# Supplementary Note: A Minibinder Against the Acidic Helix and Edge Strand of RimP

A glutamate stands out on the target, ribosome maturation factor RimP from Bacteroidota (the sequence may be one domain of it). It sits on a helix beside nonpolar residues and offers a negative charge to any binder that settles there. The binder is an 89-residue minibinder. Structures and changes in binding alike are computed predictions, and no measurement has confirmed them.

Target sequence: MEFRKRIEELLNEFLETRKDLFLIDLKFSAGDDITVILDGDNGVSLQDCLDASRAIEFNMDREEHDFSLQVMSAGLSEPLATPRQFAKNLGREIEVLLNDSEKIEGELAKVDEEKITLILRYRKPKDIGKGKVDVEEEKEIPYSEIKKALVTIKF

Starting binder sequence: DEERERRRIRVIEYRGGRRVRPGLANRTIRIIFRDRNRVAILEMRVDDEGNVRLTEEMNGSFSEEEYDEALDQLEEMHERILEELEEER

A model of the two together, with the target as the first chain:
Amino acid sequence: MEFRKRIEELLNEFLETRKDLFLIDLKFSAGDDITVILDGDNGVSLQDCLDASRAIEFNMDREEHDFSLQVMSAGLSEPLATPRQFAKNLGREIEVLLNDSEKIEGELAKVDEEKITLILRYRKPKDIGKGKVDVEEEKEIPYSEIKKALVTIKF
Amino acid sequence: DEERERRRIRVIEYRGGRRVRPGLANRTIRIIFRDRNRVAILEMRVDDEGNVRLTEEMNGSFSEEEYDEALDQLEEMHERILEELEEER
């Protein structure tokens, strides 16, 4: 317990110096294996991950515990759960799973305290004539209707 | 910014010379950074004989400065481990 509390203290101290960063998750696996997942208002850089790792690694008492440390940026695969997480991803393509299991994919255009707004872009047949037209449609989704949301990863 | 996929992999190994204390054995420090276009995986591993392996895989559009700074930071962490190994006399 003191080991875990010390890790938490060091991480909190680091985050107090970096108010633009925030913790997504802190996991203790197999007793002494530590995983830190960070995100930031303007994203997380490689240097930010290195800085967090150093803040823990250089300040731990290694005589008492054998541990491994993994520091990760919140990848594009981490679910978005809070308005802060959505806000940092303005302009990105996201996939939203609704409570009724419908999936909606679009560009995150706006984040409010109660809802998000997506821009959906697609082509549909013209009402008159041959061919198709490009359509942009805004869709407002309250957080209460969101089961899960992810930034879409392209390969 | 738009380039062919760039993949840089470096492995640097330092030979130990003796069994290390449990606090250092099989220790791994790992950084996994990923954004839209880039992945960096940095790892330092110390085995129970004091051998250290640094692995650096960086894929995507990293600048030469970013690449050099990442390696310097990983080597600094390794130097701290070496100091601890020397203190086990």

That glutamate is Glu57. In the starting model, binder Arg27 forms a salt bridge with it. The binder's second strand runs along target residues Ser68 to Ser73, joined by backbone hydrogen bonds, while its long first helix lies near target Arg54, Phe58 and Arg62. Target Leu46, Cys49 and Leu50 provide a nonpolar surface between these regions. Each variant below is compared with the current lead, which at first is the starting design.

## The paired strand and the acidic helix

The first variant combines phenylalanine 33 to isoleucine, on the second strand, with arginine 80 to lysine, on the helix. It ranks far lower than the starting design, which remains the lead. Phe33 packs against target Ser45 and Leu46, and the Arg80 side chain hydrogen-bonds to the backbone of target Phe58. The variant's complex is not modelled reliably enough to read new contacts. Isoleucine is nonpolar but lacks an aromatic ring, which may matter at Leu46; the two effects cannot be separated.

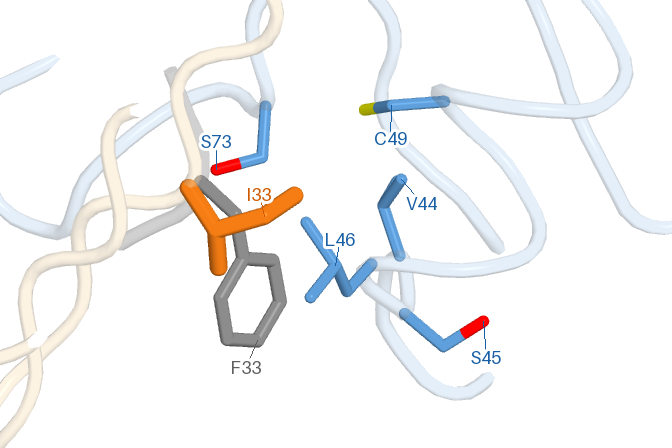
Phenylalanine 33 to isoleucine, old side chain gray and new one orange, with target residues in blue, including Ser45, Leu46 and Cys49. In every panel, a dashed line is a polar contact in that particular model; the text follows the consensus of the predictions, so the two can differ.

Arginine 27 to asparagine and arginine 30 to tyrosine, both on the second strand, come next. Predicted binding is much weaker, and the lead is unchanged. Arg27 pairs with target Glu57, though it also lies near the like-charged Arg62; Arg30 packs on and hydrogen-bonds to Gln70. No trustworthy placement emerges for the new side chains. Asparagine carries no charge to offer Glu57, a likely part of the loss.

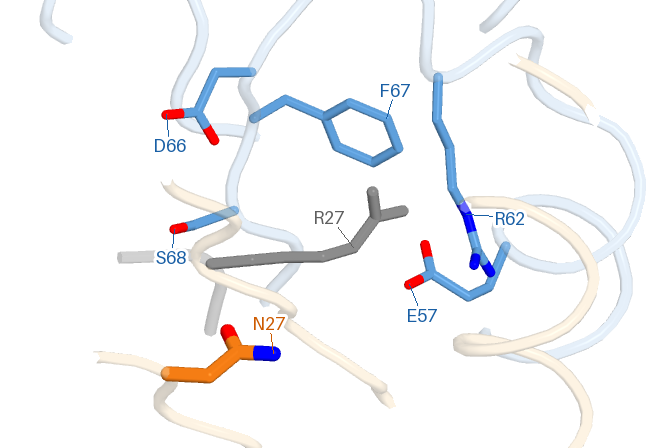
Arginine 27 to asparagine, with the variant laid onto the earlier design's pose, near target Glu57, Arg62 and Phe67.

The next variant joins isoleucine 31 to valine, on the second strand, with glutamate 84 to arginine, on the helix. The modelled interaction gets stronger, and this becomes the current lead. Val31 keeps the packing on target Cys49 and Leu50. At position 84, a salt bridge from glutamate to target Arg62 gives way to one from arginine to Glu57, with packing on Asp61. Elsewhere, the Arg27 side chain gains a hydrogen bond to the backbone of Met60 and no longer crowds Arg62, while Ile29 adds packing on Leu69. A positive charge plausibly suits this acidic stretch, but the gain belongs to the pair.

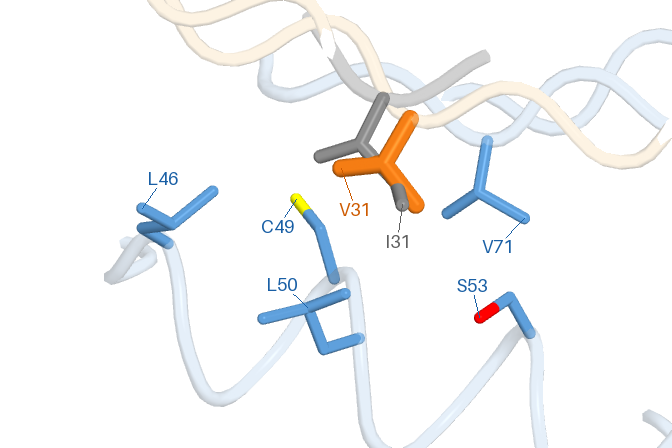
Isoleucine 31 to valine, beside target Leu46, Cys49 and Leu50.

Asparagine 26 to tyrosine, at the start of the second strand, is paired with leucine 42 to alanine, on the third. This variant is predicted to weaken binding greatly, so the lead stays. Asn26 packs on target Asp66, whereas Tyr26 makes only marginal contact with Phe67. Leu42 packs on Leu46 and Leu50; Ala42 has no lasting contact with the target. Alanine's small side chain probably leaves that nonpolar surface less well covered, though tyrosine 26 may share the blame.

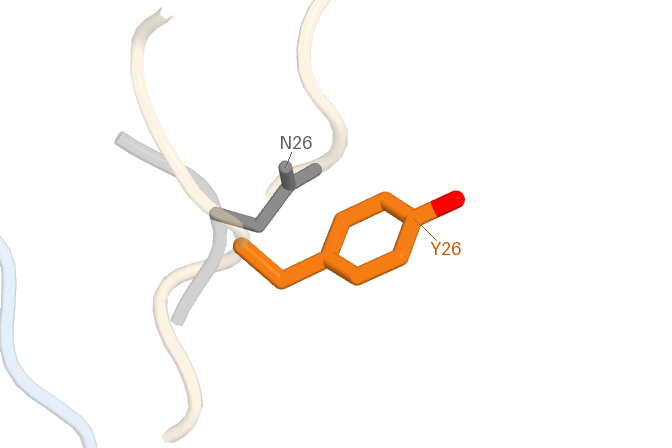
Asparagine 26 to tyrosine, with the old binder laid onto the new pose and no target residue close enough to be drawn.

Valine 31 to aspartate and arginine 84 to valine together rank far below the current lead, which is retained. The binder adopts a different pose, and neither new side chain holds a stable contact. Lost are Val31's packing on target Cys49 and Leu50 and Arg84's salt bridge with Glu57. A charged aspartate is likely a poor match for the nonpolar surface, but removing Arg84's charge could also contribute.

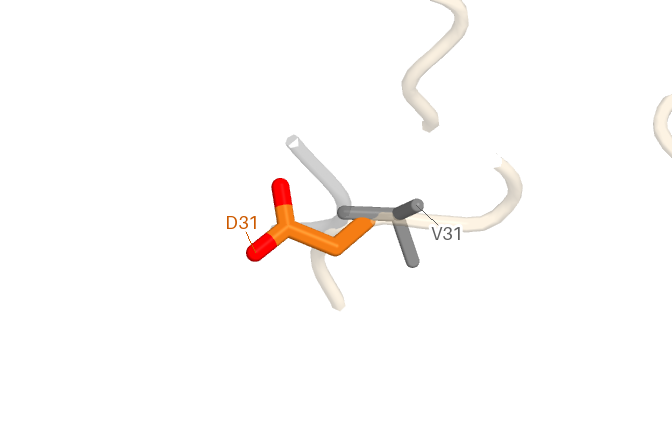
Valine 31 to aspartate, with the old binder laid onto the new pose and no target residue close enough to be drawn.

With arginine 27 to glycine and phenylalanine 33 to leucine, predicted affinity falls steeply, and the lead does not change. In the lead, Arg27 bridges to target Glu57, hydrogen-bonds through its side chain to the Met60 backbone and packs on Phe67; Phe33 covers Ser45 and Leu46. The variant's pose is too uncertain to say what replaces these contacts. Glycine has no side chain with which to answer Glu57, which may explain part of the drop.

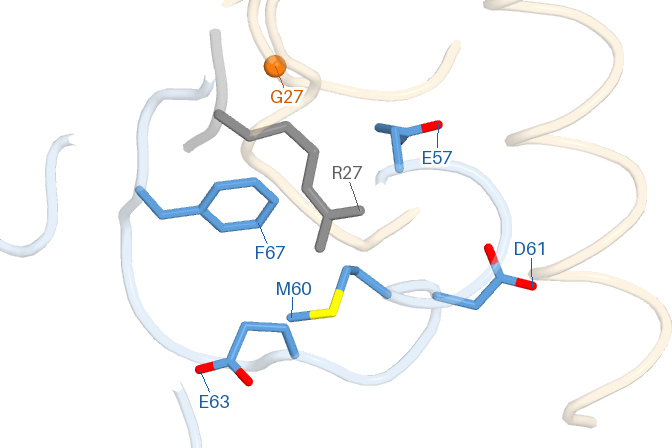
Arginine 27 to glycine, with the variant laid onto the earlier design's pose, near target Glu57, Met60 and Phe67.

## The loop edge and the strand center

Glycine 23 to alanine, in the loop before the second strand, leaves predicted binding about level, and the lead is kept. Gly23 hardly meets target Glu64, while Ala23 packs against it. Binder Arg21 gains a salt bridge with Glu64, and Phe62 packs on Leu46, but Arg27 loses its links to Glu57 and the Met60 backbone. These gains and losses may roughly cancel.

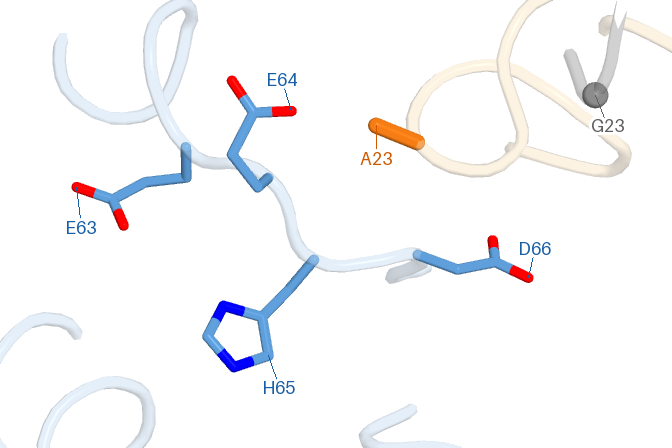
Glycine 23 to alanine, with the old binder laid onto the new pose, near target Glu63, Glu64 and Asp66.

Arginine 30 to valine and phenylalanine 33 to histidine, both on the second strand, make the modelled interaction much weaker, and the lead stands. The pose shifts. Val30 now packs on target Leu46 and Cys49, while His33 only grazes Ser68, Leu69 and Gln70. Arg30's contacts with Gln70 and Phe33's packing on Leu46 are gone. Histidine is more polar than phenylalanine and probably suits Leu46 less well, but either substitution could drive the shift.

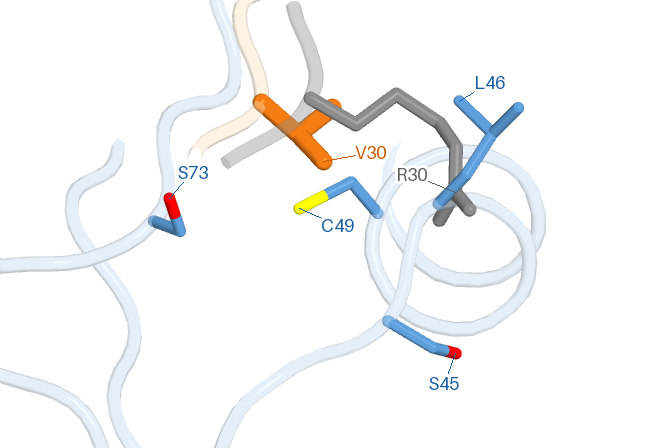
Arginine 30 to valine, with the old binder laid onto the new pose, near target Ser45, Leu46 and Cys49.

Arginine 27 to aspartate is combined with arginine 80 to glutamate. The variant ranks far lower, leaving the lead in place. In that lead, Arg27 forms a salt bridge with target Glu57 and Arg80 forms one with Asp61. No reliable pose is available for the replacements. Both put negative charge where the target is already negative, so repulsion is a reasonable explanation.

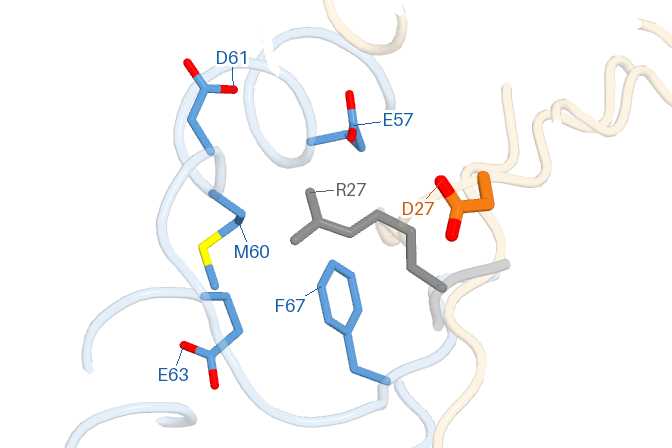
Arginine 27 to aspartate, with the variant laid onto the earlier design's pose, near target Glu57, Asp61 and Glu63.

Isoleucine 29 to valine, on the second strand, and arginine 84 to tyrosine, on the helix, are predicted to weaken binding, and the lead is not replaced. Val29 keeps its packing on target Glu57 but loses Leu69. Tyr84 packs on Arg62 in place of Arg84's salt bridge with Glu57. Arg21 gains a salt bridge with Glu63, yet Arg27 loses the Met60 backbone. The uncharged tyrosine cannot replace the ionic pairing, a possible cause alongside the shorter valine.

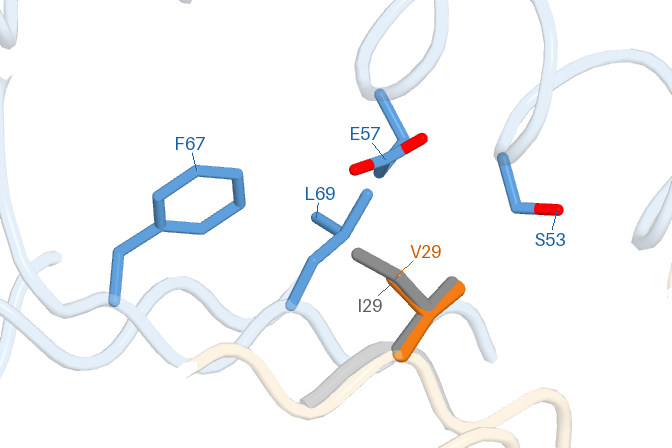
Isoleucine 29 to valine, beside target Glu57, Phe67 and Leu69.

For phenylalanine 33 to arginine with methionine 44 to phenylalanine, on the second and third strands, predicted binding is far weaker; the lead holds. The pose is different, and Arg33 has no lasting target contact where Phe33 had packed on Ser45 and Leu46. Position 44 lacks a steady contact both before and after. Arginine's charge is probably ill suited to Leu46, although the second substitution leaves some doubt.

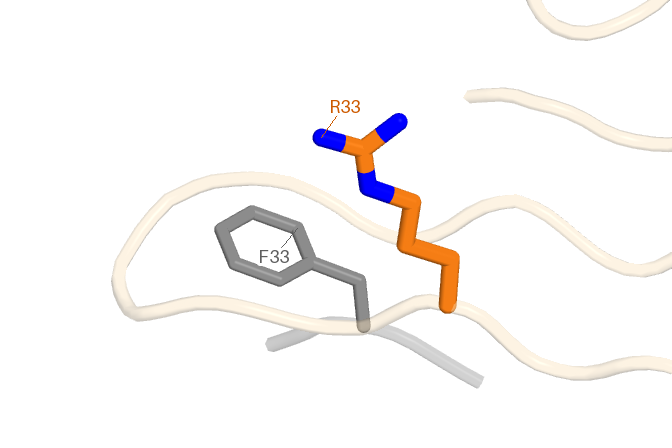
Phenylalanine 33 to arginine, with the old binder laid onto the new pose and no target residue close enough to be drawn.

Arginine 30 to lysine, tested alone, barely alters the predicted affinity, and the lead remains. Lys30 retains the backbone pairing with target Leu69 and Val71 and the packing on Gln70, but not the side-chain hydrogen bond to Gln70. Since lysine is also long and positively charged, it may be a close enough substitute.

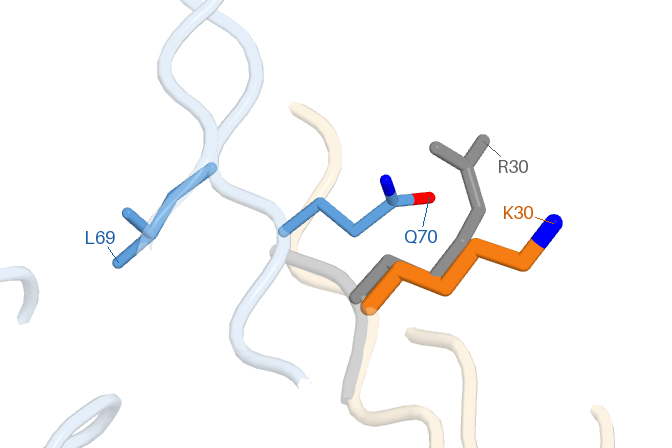
Arginine 30 to lysine, beside target Leu69 and Gln70.

## The nonpolar surface and the strand ends

Arginine 27 to tyrosine and arginine 84 to leucine rank far below the lead, which carries on. Each arginine forms a salt bridge with target Glu57 in the lead; the variant has no dependable pose to compare. Both replacements are uncharged, so the loss of positive charge near Glu57 is a plausible reason.

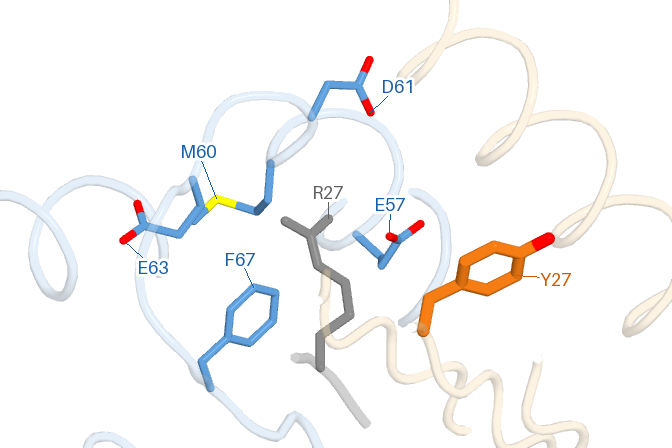
Arginine 27 to tyrosine, with the variant laid onto the earlier design's pose, near target Glu57, Met60 and Phe67.

Leucine 42 to tyrosine, a single substitution on the third strand, gives weaker predicted binding, and the lead is unchanged. Leu42 packs on both target Leu46 and Leu50; Tyr42 keeps only Leu46. Tyrosine's larger, more polar side chain may fit this nonpolar spot less well.

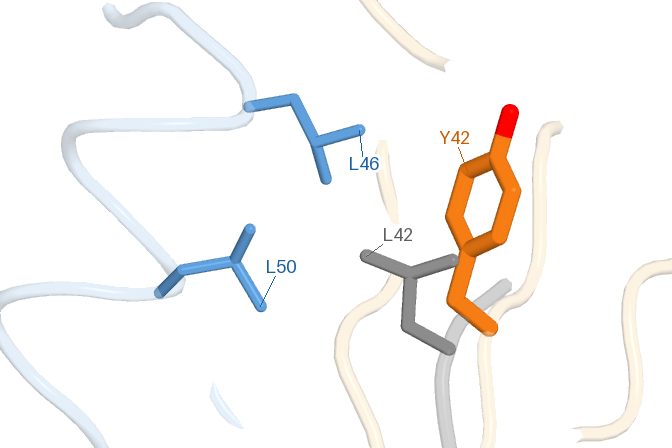
Leucine 42 to tyrosine, beside target Leu46 and Leu50.

Valine 31 to lysine, also made alone, sends predicted affinity sharply down, and the lead persists. Val31 packs on target Cys49 and Leu50, but the lysine variant yields no reliable pose. Placing a positive charge against this nonpolar surface is probably costly.

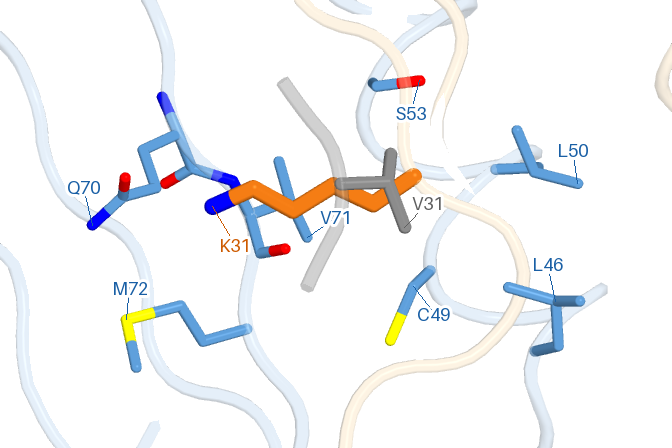
Valine 31 to lysine, with the variant laid onto the earlier design's pose, near target Leu46, Cys49 and Leu50.

Phenylalanine 62 to tyrosine, a lone substitution in a loop, ranks higher and becomes the current lead. Neither side chain has a steady contact with the target. Elsewhere, binder Arg21 gains a salt bridge with Asp61, Leu74 packs on Leu46, and Gln73 exchanges packing on Leu50 for Gln47. The contacts do not show how the added hydroxyl produces the improvement.

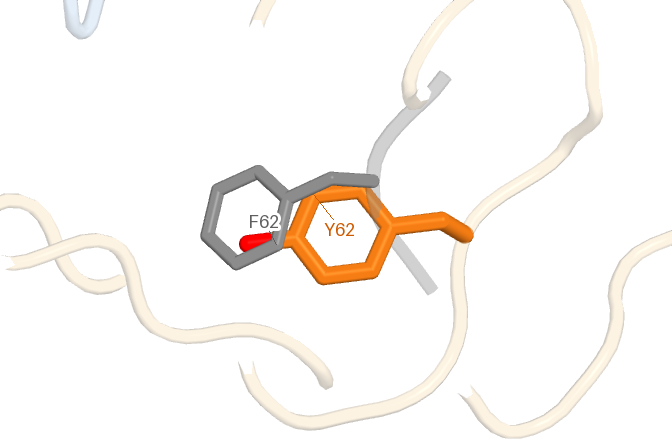
Phenylalanine 62 to tyrosine, with no target residue close enough to be drawn.

Asparagine 26 to aspartate, on the second strand, and isoleucine 81 to lysine, on the helix, are predicted to weaken binding severely, so the lead is kept. Asp26 loses the packing on target Asp66, while Lys81 replaces a marginal touch on Phe58 with a salt bridge to Glu57. Arg27 loses its side-chain hydrogen bonds to the backbones of Met60 and Glu63, and Arg21 its salt bridge with Asp61. Like charges at Asp26 and Asp66 may repel, though the contribution of Lys81 is not isolated.

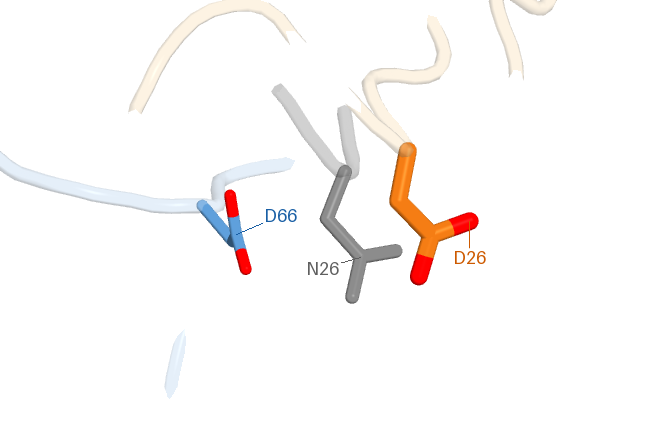
Asparagine 26 to aspartate, beside target Asp66.

Threonine 28 to serine, on the second strand, and glutamine 73 to tyrosine, on the helix, together strengthen the modelled interaction, and the pair is carried forward. Ser28 keeps backbone pairing with target Leu69 but not Phe67. Tyr73 packs on Leu50 and Ser53 and hydrogen-bonds to Ser53, where Gln73 had packed on Gln47. The pose shifts: Arg27 exchanges Glu57 for Asp33, Arg21 exchanges Asp61 for Asp66, and Tyr62 reaches Leu46. Tyrosine's aromatic ring and hydroxyl plausibly suit this mixed surface, but serine's share is unknown.

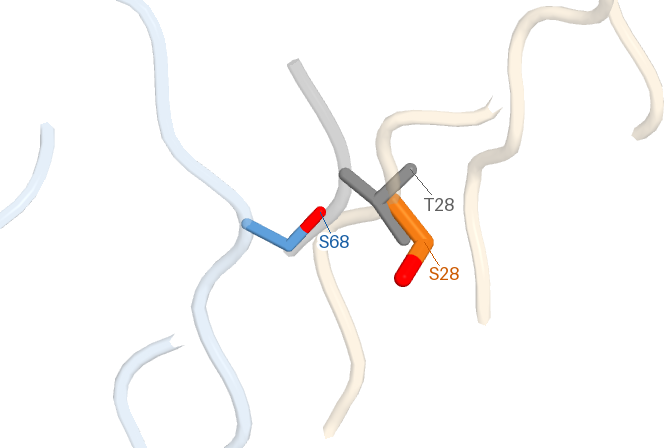
Threonine 28 to serine, beside target Ser68.

## What this target wants from a binder

The overall best design is this last lead, with serine 28, valine 31, tyrosine 62, tyrosine 73 and arginine 84. Its predicted binding is far stronger than the starting design's.

Final binder sequence: DEERERRRIRVIEYRGGRRVRPGLANRSIRVIFRDRNRVAILEMRVDDEGNVRLTEEMNGSYSEEEYDEALDYLEEMHERILERLEEER

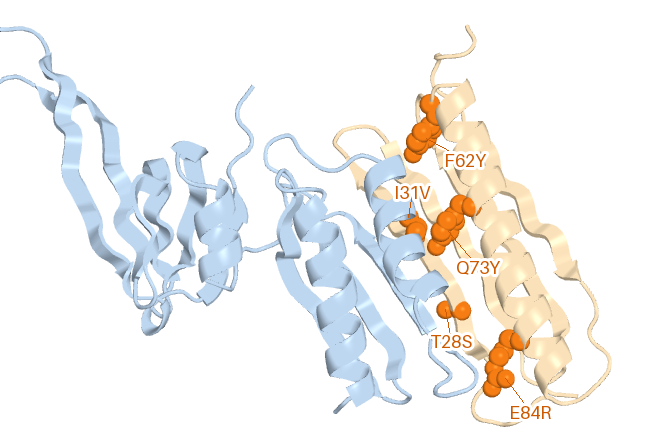
The whole final complex, target pale blue and binder pale orange, with the side chains that differ from the start shown as orange spheres.

The predictions favor a second strand that pairs with the target's Ser68 to Ser73 through its backbone, with side chains matched to what lies on either side. Position 31 wants a compact nonpolar residue against Cys49 and Leu50: lysine alone is strongly disfavored, and aspartate fails in a pair. Phenylalanine is the safest choice at 33, beside Leu46, since isoleucine, leucine, histidine and arginine all accompany large losses, though always with a second substitution. Leucine at 42 is favored over tyrosine; alanine there was seen only in a losing pair.

Around the target's acidic residues, arginine is favored at 27, 80 and 84. In the final model these reach Asp33, Glu57 and Asp66 respectively. Uncharged or acidic replacements at these positions accompany weaker predicted binding, but every such test was paired. So was lysine at 80, so positive charge alone may not suffice there. At 30, lysine serves about as well as arginine. Tyrosine helps at 62 for reasons the contacts leave open, and at 73 it is promising alongside serine 28. Above all, the predictions advise against placing charge on the nonpolar surface or adding negative charge beside the acidic one.